# Side-chain swaps in an antibody Fv against a bacterial monooxygenase

The target is a bacterial antibiotic biosynthesis monooxygenase.

Target sequence: MIARHWRGWTTPENADAYESLLLTHILPGIEKIEGHCGGYLLRKDEPSEVEFIVLNLFDSLDAVKRFAGPDYSVALFEPEALALLSRVETAASHYEVRRAGSSDPDGK

Starting Fv, numbered sequentially along each chain: VH: QITLKESGPTLVKPTQTLTLTCTFSGFPFVNSGPLISWIRQPPGKALEWLALIGSFGAISNNPSLKSRLTVTKDTSKNQVVLTMTNMDPVDTATYYCARLGSFSEDVYWGQGTLVTVSS VL: DIQMTQSPSSLSTSVGDRVTITCRASQGITNLLAWYQQKPGKAPKLLIYEASKLASGVASRFSGSGSGTDFTFTISSLQPEDVATYFCQQLGVKEWTFGQGTKLEIK

Folding the sequences together gives this model.
Amino acid sequence: MIARHWRGWTTPENADAYESLLLTHILPGIEKIEGHCGGYLLRKDEPSEVEFIVLNLFDSLDAVKRFAGPDYSVALFEPEALALLSRVETAASHYEVRRAGSSDPDGK
Amino acid sequence: QITLKESGPTLVKPTQTLTLTCTFSGFPFVNSGPLISWIRQPPGKALEWLALIGSFGAISNNPSLKSRLTVTKDTSKNQVVLTMTNMDPVDTATYYCARLGSFSEDVYWGQGTLVTVSS
Amino acid sequence: DIQMTQSPSSLSTSVGDRVTITCRASQGITNLLAWYQQKPGKAPKLLIYEASKLASGVASRFSGSGSGTDFTFTISSLQPEDVATYFCQQLGVKEWTFGQGTKLEIK
Repeated sequence: MIARHWRGWTTPENADAYESLLLTHILPGIEKIEGHCGGYLLRKDEPSEVEFIVLNLFDSLDAVKRFAGPDYSVALFEPEALALLSRVETAASHYEVRRAGSSDPDGK
Repeated sequence: QITLKESGPTLVKPTQTLTLTCTFSGFPFVNSGPLISWIRQPPGKALEWLALIGSFGAISNNPSLKSRLTVTKDTSKNQVVLTMTNMDPVDTATYYCARLGSFSEDVYWGQGTLVTVSS
Repeated sequence: DIQMTQSPSSLSTSVGDRVTITCRASQGITNLLAWYQQKPGKAPKLLIYEASKLASGVASRFSGSGSGTDFTFTISSLQPEDVATYFCQQLGVKEWTFGQGTKLEIK
């Protein structure tokens, strides 16, 4: 299992619009990729800047490539995302998942 | 078929406020990826980007124009509106609205409208 | 602000010649660069997007290359209908910037 990690930042003013873009447009598209098996959108509000982490789990590197193409470490941007972001990582980082914790509803 | 058309006054006096409307059709502008942008071109000179607006509420204005610019949208009318305050003869240009899609080749320009600023 | 420095500002050459136009960005823009053709009295026409991808319906004699800060646009064999002004554009974070343009003429 491969985790794809990316970070971007907005101003506080743009944060809610960017989160909405991610939740309703960008992330639903990624979740349809064959081999996508979970993910997290993380948000950290600071006084001058809001940090977003997008973490997507794929069952294989081939699944990552189905999303990101052969040059899979290059970050992909919708034009409106670039307009809302104040700074970005231009590359996504990839990690082998060695253990995933359970949040099983029965094991609350 | 995607179309964009600029409308508004073609002659404006110095110090007045210019209001231009971009009326578009053939694509959704609600929770979608496209941006609509305003660009101008003075006669015989380079293109200058003015402002952009996205369906999720992205707004960006050219910082060299010192907040003279306001861009708004009315998705129910398929319109984007540019307002530019304190017009000057140097602002005489053809004004375009354009649509940029995602990372694809989806780029569409309106025909442009010449705005002349003179007394 | 990202500045786009385009060169040359004008170029006069012969039908059939190879034409090369360059753009340099003041900071890295990855491959987020477009090339446009503009004829007098017309809106710009997209030729190349993402630095190297040919737009639909555009002749194969047009090409682009580069990434980061240095970009090249090429016409492999100049045709009479290619007389126009050519612009690069970057689609960077928060703002867009056009090159100053290259006026292309035939001798």

All structures here are modeled and all outcomes computed, so read every effect on binding as a prediction rather than a measurement.

## Step 1. Heavy-chain L35V/F103V

Heavy-chain L35V/F103V is favored by the calculation over the starting design and becomes the parent, the design on which further swaps are made. In CDR-H1, V35 rests against target P79 and E80 just as leucine does. In CDR-H3, V103 keeps target F77 but gives up L76 and E78. These contacts do not explain the gain, and neither swap can be credited alone.

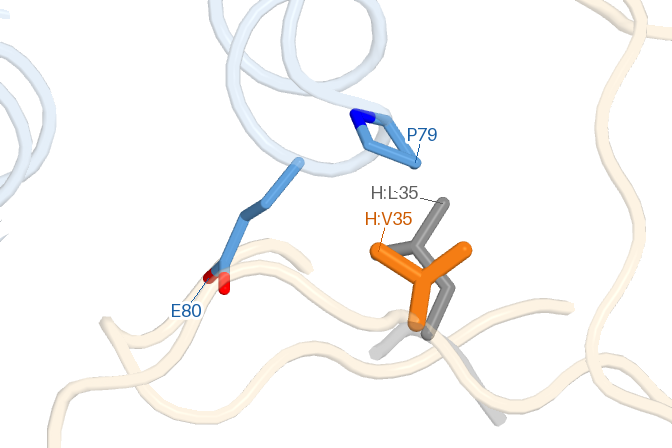
Heavy-chain L35V beside target P79 and E80, with the old side chain gray, the new one orange and target residues blue. Throughout, dashed lines are the polar contacts of just the one model drawn; the description keeps to bonds found in a majority of the models.

## Step 2. Heavy-chain F56L

By the score, heavy-chain F56L is far inferior, so the parent stays. In CDR-H2, F56 lies against target helix residues S20, L21, H25 and E80, and makes a backbone hydrogen bond to E80. The leucine variant has no reliable modeled placement. Hydrophobicity alone seems insufficient here, and the broad aromatic ring probably matters.

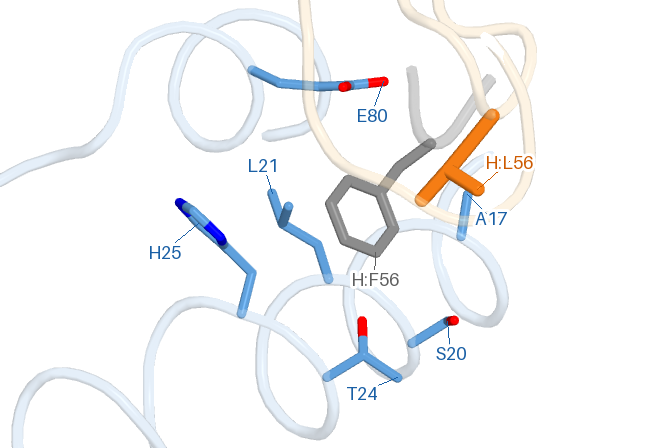
Heavy-chain F56L among target S20, L21, T24, H25 and E80.

## Step 3. Heavy-chain N31L/G54R

Heavy-chain N31L/G54R is strongly disfavored by the calculation and is dropped. In the parent, N31 of CDR-H1 grazes target T24 and H25, while G54 of CDR-H2 just reaches target E80. The variant's binding mode is uncertain. Arginine could complement the glutamate's charge but may lack room, although the loss of polar N31 could also be responsible.

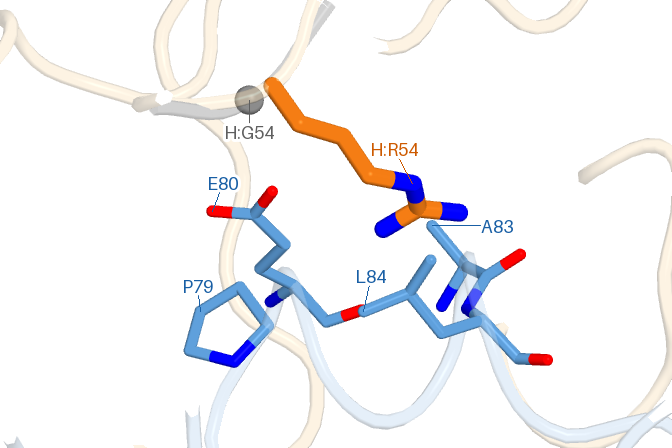
Heavy-chain G54R overlaid on the parent's pose near target P79, E80, A83 and L84.

## Step 4. Heavy-chain G33V

The swap heavy-chain G33V is far inferior by the score and is not kept. G33 in CDR-H1 lightly contacts target H25, E78, P79 and E80, whereas valine yields no dependable complex. A side chain may crowd this close approach or disturb a backbone shape that glycine allows.

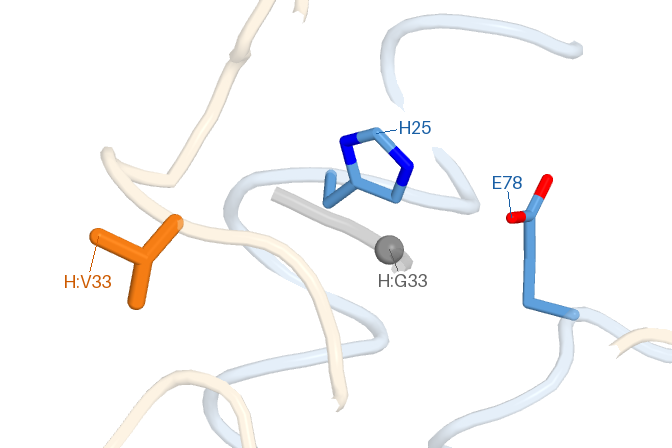
Heavy-chain G33V overlaid on the parent's pose near target H25 and E78.

## Step 5. Light-chain V93L

Light-chain V93L is superior by the score and is carried forward. This CDR-L3 position trades contact with target S86 for packing against L82 and V88, and light-chain K94 gains a backbone-to-backbone hydrogen bond with target L82. The longer leucine appears to reach nonpolar partners that suit it better than serine would.

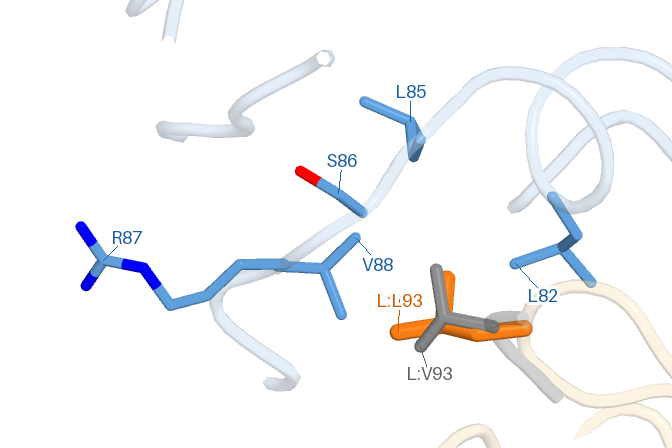
Light-chain V93L beside target L82, L85, S86, R87 and V88.

## Step 6. Heavy-chain G101A

The calculation strongly disfavors heavy-chain G101A, leaving the parent unchanged. G101 in CDR-H3 only brushes target P79, yet with alanine the Fv cannot be placed with confidence. So large an effect from a methyl group suggests tight space or a loop conformation that needs glycine.

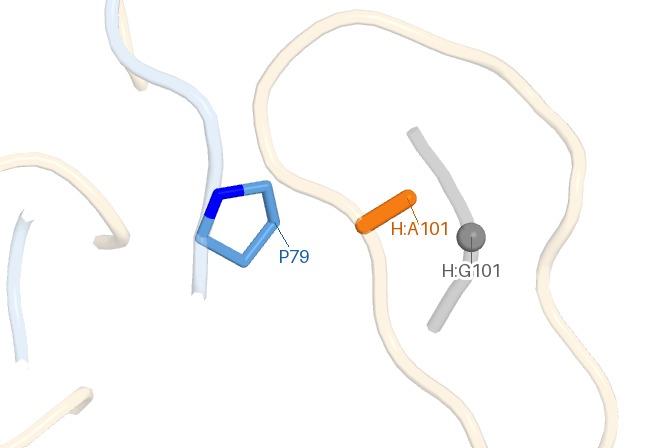
Heavy-chain G101A overlaid on the parent's pose near target P79.

## Step 7. Heavy-chain P34A

Heavy-chain P34A is favored by the calculation and joins the parent. Proline and alanine both make only marginal contact with target E80. The gains lie elsewhere: heavy-chain N31 meets target T24, heavy-chain V103 meets target P79, and light-chain L93 meets target R87. Removing the proline's constraint may let CDR-H1 relax and the Fv settle differently.

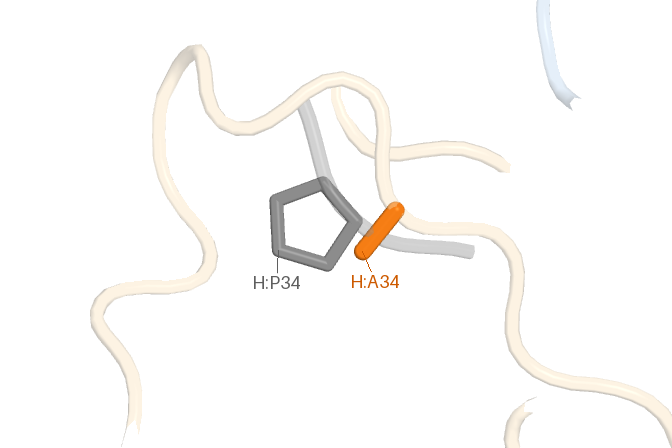
Heavy-chain P34A, with no target residue close enough to draw.

## Step 8. Heavy-chain V35F/F56N

With heavy-chain V35F/F56N, the design is far inferior by the score and is set aside. The parent's V35 covers target P79 and E80, and its F56 spans target S20, L21, T24, H25 and E80. No convincing arrangement emerges for the variant. Losing the ring at 56 is a plausible cause, given step 2, but bulk at 35 may contribute.

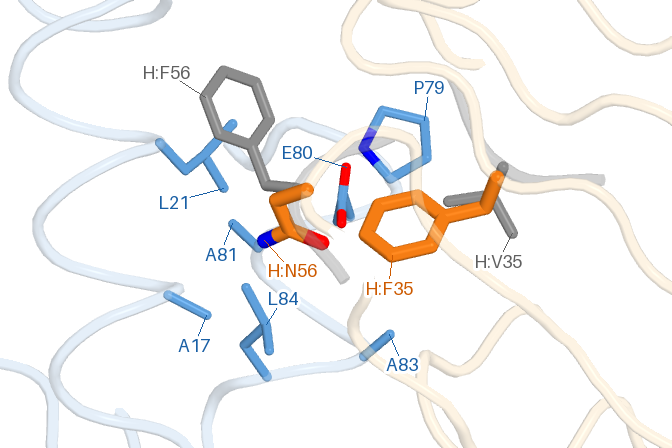
Heavy-chain V35F/F56N overlaid on the parent's pose near target L21, P79, E80 and A83.

## Step 9. Heavy-chain V103F/S104F

Heavy-chain V103F/S104F is superior by the score and becomes the parent. S104 has no stable target contact, whereas F104 lies across target F77, E78, P79 and L82. The restored F103 only skims target P79, against which valine packs.

Heavy-chain L100 gains packing with target P79, and heavy-chain S102 gains a hydrogen bond to target H25. Light-chain T30 and L91 lose target T90 and L82, respectively. The new aromatic cover on a largely nonpolar patch may outweigh these losses, though the swaps are not tested separately.

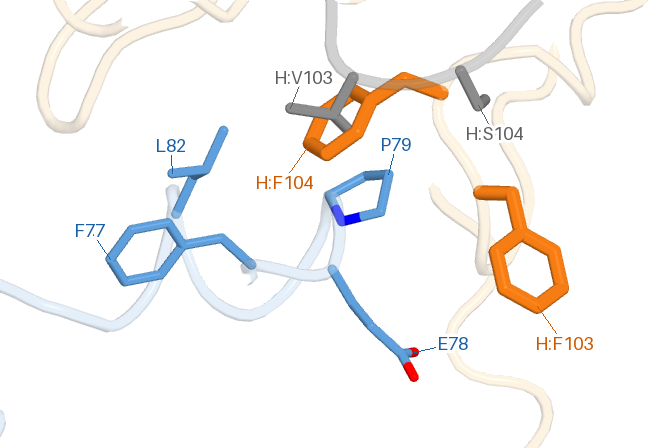
Heavy-chain V103F/S104F beside target F77, E78, P79 and L82.

## Step 10. Heavy-chain L52F/light-chain L91I

The pair heavy-chain L52F/light-chain L91I is disfavored by the calculation and is not adopted. Position 52 in CDR-H2 still sits against target A83, and position 91 in CDR-L3 still grazes target L82. The larger ring finds no new partner, but the unchanged contacts leave the decline unexplained.

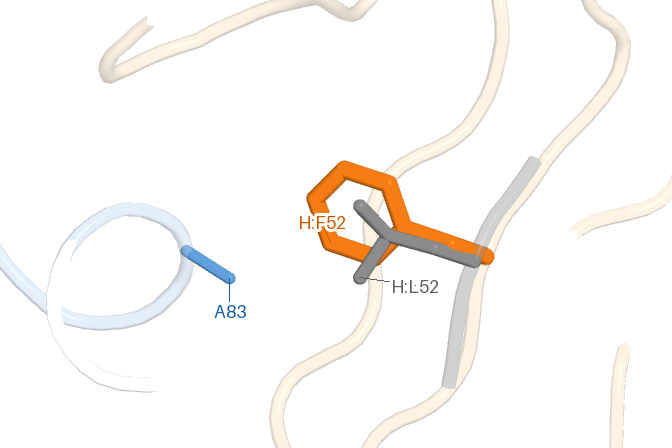
Heavy-chain L52F beside target A83.

## Step 11. Light-chain G92Y

Light-chain G92Y is about level with the parent by the score, so glycine stays. This CDR-L3 position exchanges a faint contact with target L82 for one with V88, and light-chain T30 regains target T90. The ring seems to be accommodated without adding useful packing.

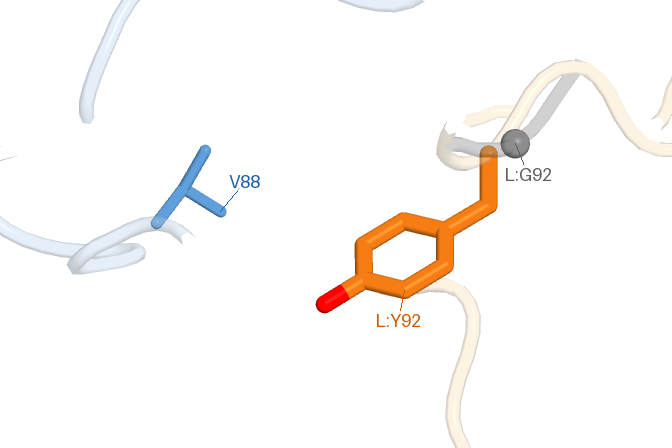
Light-chain G92Y beside target V88.

## Step 12. Heavy-chain S102G

The calculation favors heavy-chain S102G, which is carried forward. The serine's hydrogen bond to target H25 disappears, and glycine lightly contacts target F77, E78 and P79. Heavy-chain N31 and G33 gain backbone hydrogen bonds to target H25 and E80, respectively, and heavy-chain F103 reaches target L76.

Meanwhile, heavy-chain S55 loses a hydrogen bond to target E80 while retaining its backbone bond, and heavy-chain F56 releases target H25. A more flexible CDR-H3 may let the neighboring CDR-H1 backbone fit more closely.

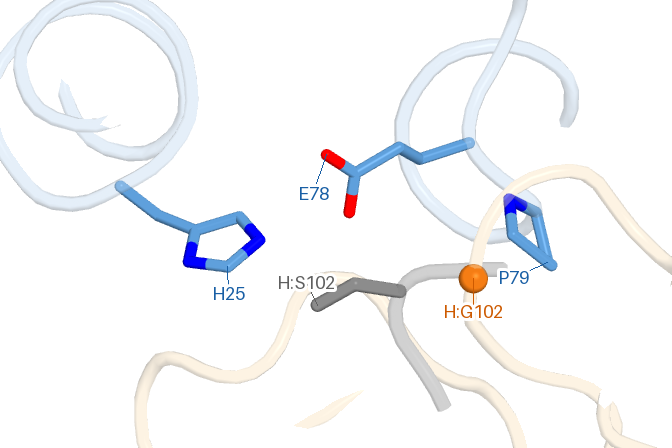
Heavy-chain S102G beside target H25, E78 and P79.

## Step 13. Heavy-chain G33N/G101W

Heavy-chain G33N/G101W is far inferior by the score, and the parent stands. N33 meets target L21, H25 and E78 and hydrogen-bonds to E78, but lacks glycine's backbone bond with target E80. W101, like glycine, hardly engages target P79. Heavy-chain A58 gains target A83, while heavy-chain S32 loses its backbone bond to target H25. The added contacts apparently cannot replace what the glycines allow, consistent with steps 4 and 6.

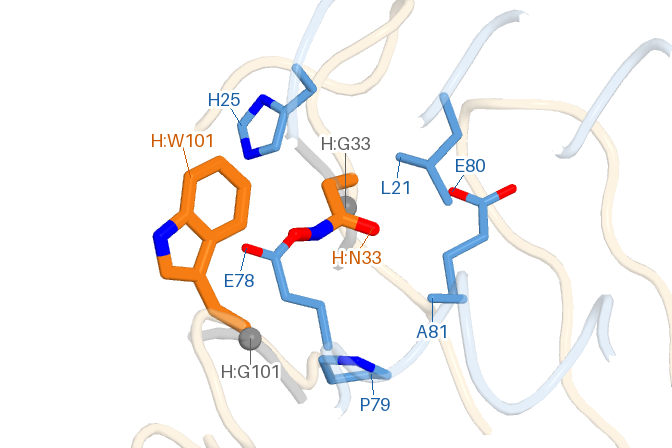
Heavy-chain G33N/G101W among target L21, H25, E78, P79 and E80.

## Step 14. Heavy-chain S55A

Heavy-chain S55A is neither clearly favored nor disfavored by the calculation, and serine is retained. Alanine preserves the backbone hydrogen bond to target E80, suggesting that the hydroxyl is dispensable. A backbone bond to target H25 shifts from heavy-chain S32 to G33.

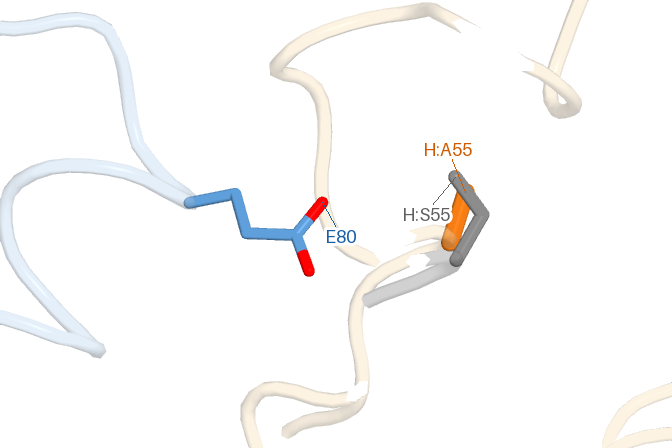
Heavy-chain S55A beside target E80.

## Step 15. Heavy-chain A58N

By the score, heavy-chain A58N is far inferior and is discarded. A58 in CDR-H2 nestles against target E80 and L84 with a backbone hydrogen bond to E80, whereas asparagine keeps only L84. Heavy-chain N31 and G57 lose their backbone bonds to target H25 and E80, and heavy-chain F104 loses target F77.

New contacts join heavy-chain F103 to target I26, and light-chain T30 and L91 to target F77 and P79. Such widespread change suggests that the larger, polar side chain shifts the whole Fv.

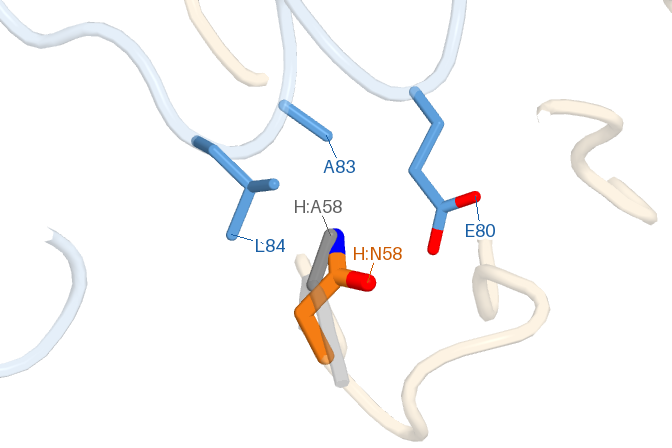
Heavy-chain A58N beside target E80, A83 and L84.

## Step 16. Heavy-chain L100V

Heavy-chain L100V leaves the score essentially unchanged, so the parent keeps leucine. Both residues rest on target P79, and heavy-chain A58 picks up target A83. Either aliphatic side chain seems adequate for this CDR-H3 contact.

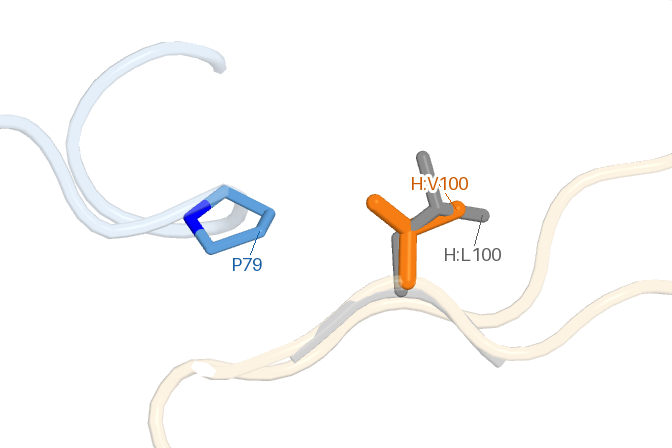
Heavy-chain L100V beside target P79.

## Step 17. Heavy-chain S32F

Heavy-chain S32F is strongly disfavored by the calculation and is not retained. S32 makes a backbone hydrogen bond to target H25, while the variant has no well-defined bound position. A bulky ring may keep CDR-H1 from approaching the target helix.

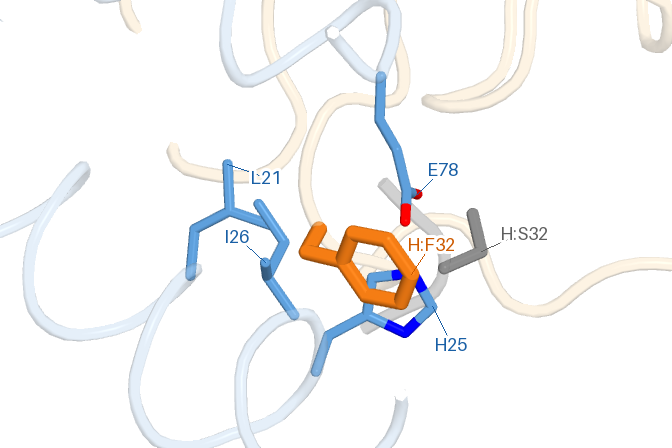
Heavy-chain S32F overlaid on the parent's pose near target L21, H25, I26 and E78.

## Resulting design and target preferences

The best design is the parent from step 12, which is far superior to the start by the score and has a confidently predicted interface. It carries heavy-chain P34A/L35V/S102G/S104F and light-chain V93L, with heavy-chain F103 back at its starting identity.

Final Fv: VH: QITLKESGPTLVKPTQTLTLTCTFSGFPFVNSGAVISWIRQPPGKALEWLALIGSFGAISNNPSLKSRLTVTKDTSKNQVVLTMTNMDPVDTATYYCARLGGFFEDVYWGQGTLVTVSS VL: DIQMTQSPSSLSTSVGDRVTITCRASQGITNLLAWYQQKPGKAPKLLIYEASKLASGVASRFSGSGSGTDFTFTISSLQPEDVATYFCQQLGLKEWTFGQGTKLEIK

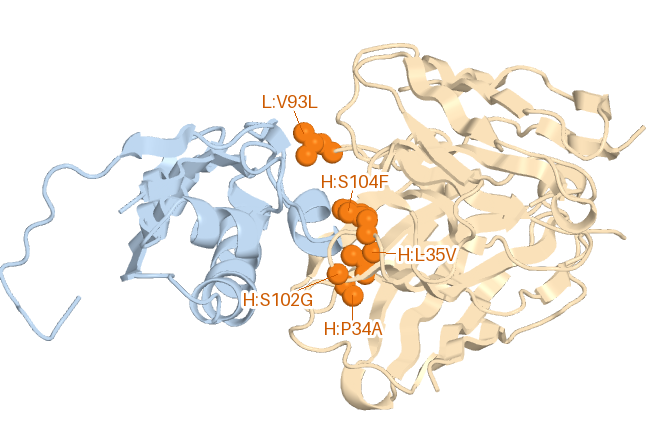
The whole final complex, with the target pale blue, the binder pale orange and side chains that differ from the start as orange spheres.

The predictions favor hydrophobic packing arranged around backbone hydrogen bonds to target H25 and E80. Heavy-chain F56 is best left aromatic against target S20, L21 and T24, and heavy-chain F103 and F104 together cover target L76 to P79 and L82. Aliphatic side chains suit heavy-chain 35 and 100 at target P79, and heavy-chain 52 at target A83. At light-chain 93, leucine is preferred to valine and reaches target L82, L85 and V88, alongside light-chain L32 on target F77 and L82.

The backbone bonds come from heavy-chain 31 to 33 and 55 to 58, and the predictions favor small residues in and around these segments: heavy-chain S32, G33, A34, A58, G101 and G102. They argue against removing the ring at heavy-chain 56 or enlarging heavy-chain 32, 33, 58 or 101, even when a larger side chain adds contacts.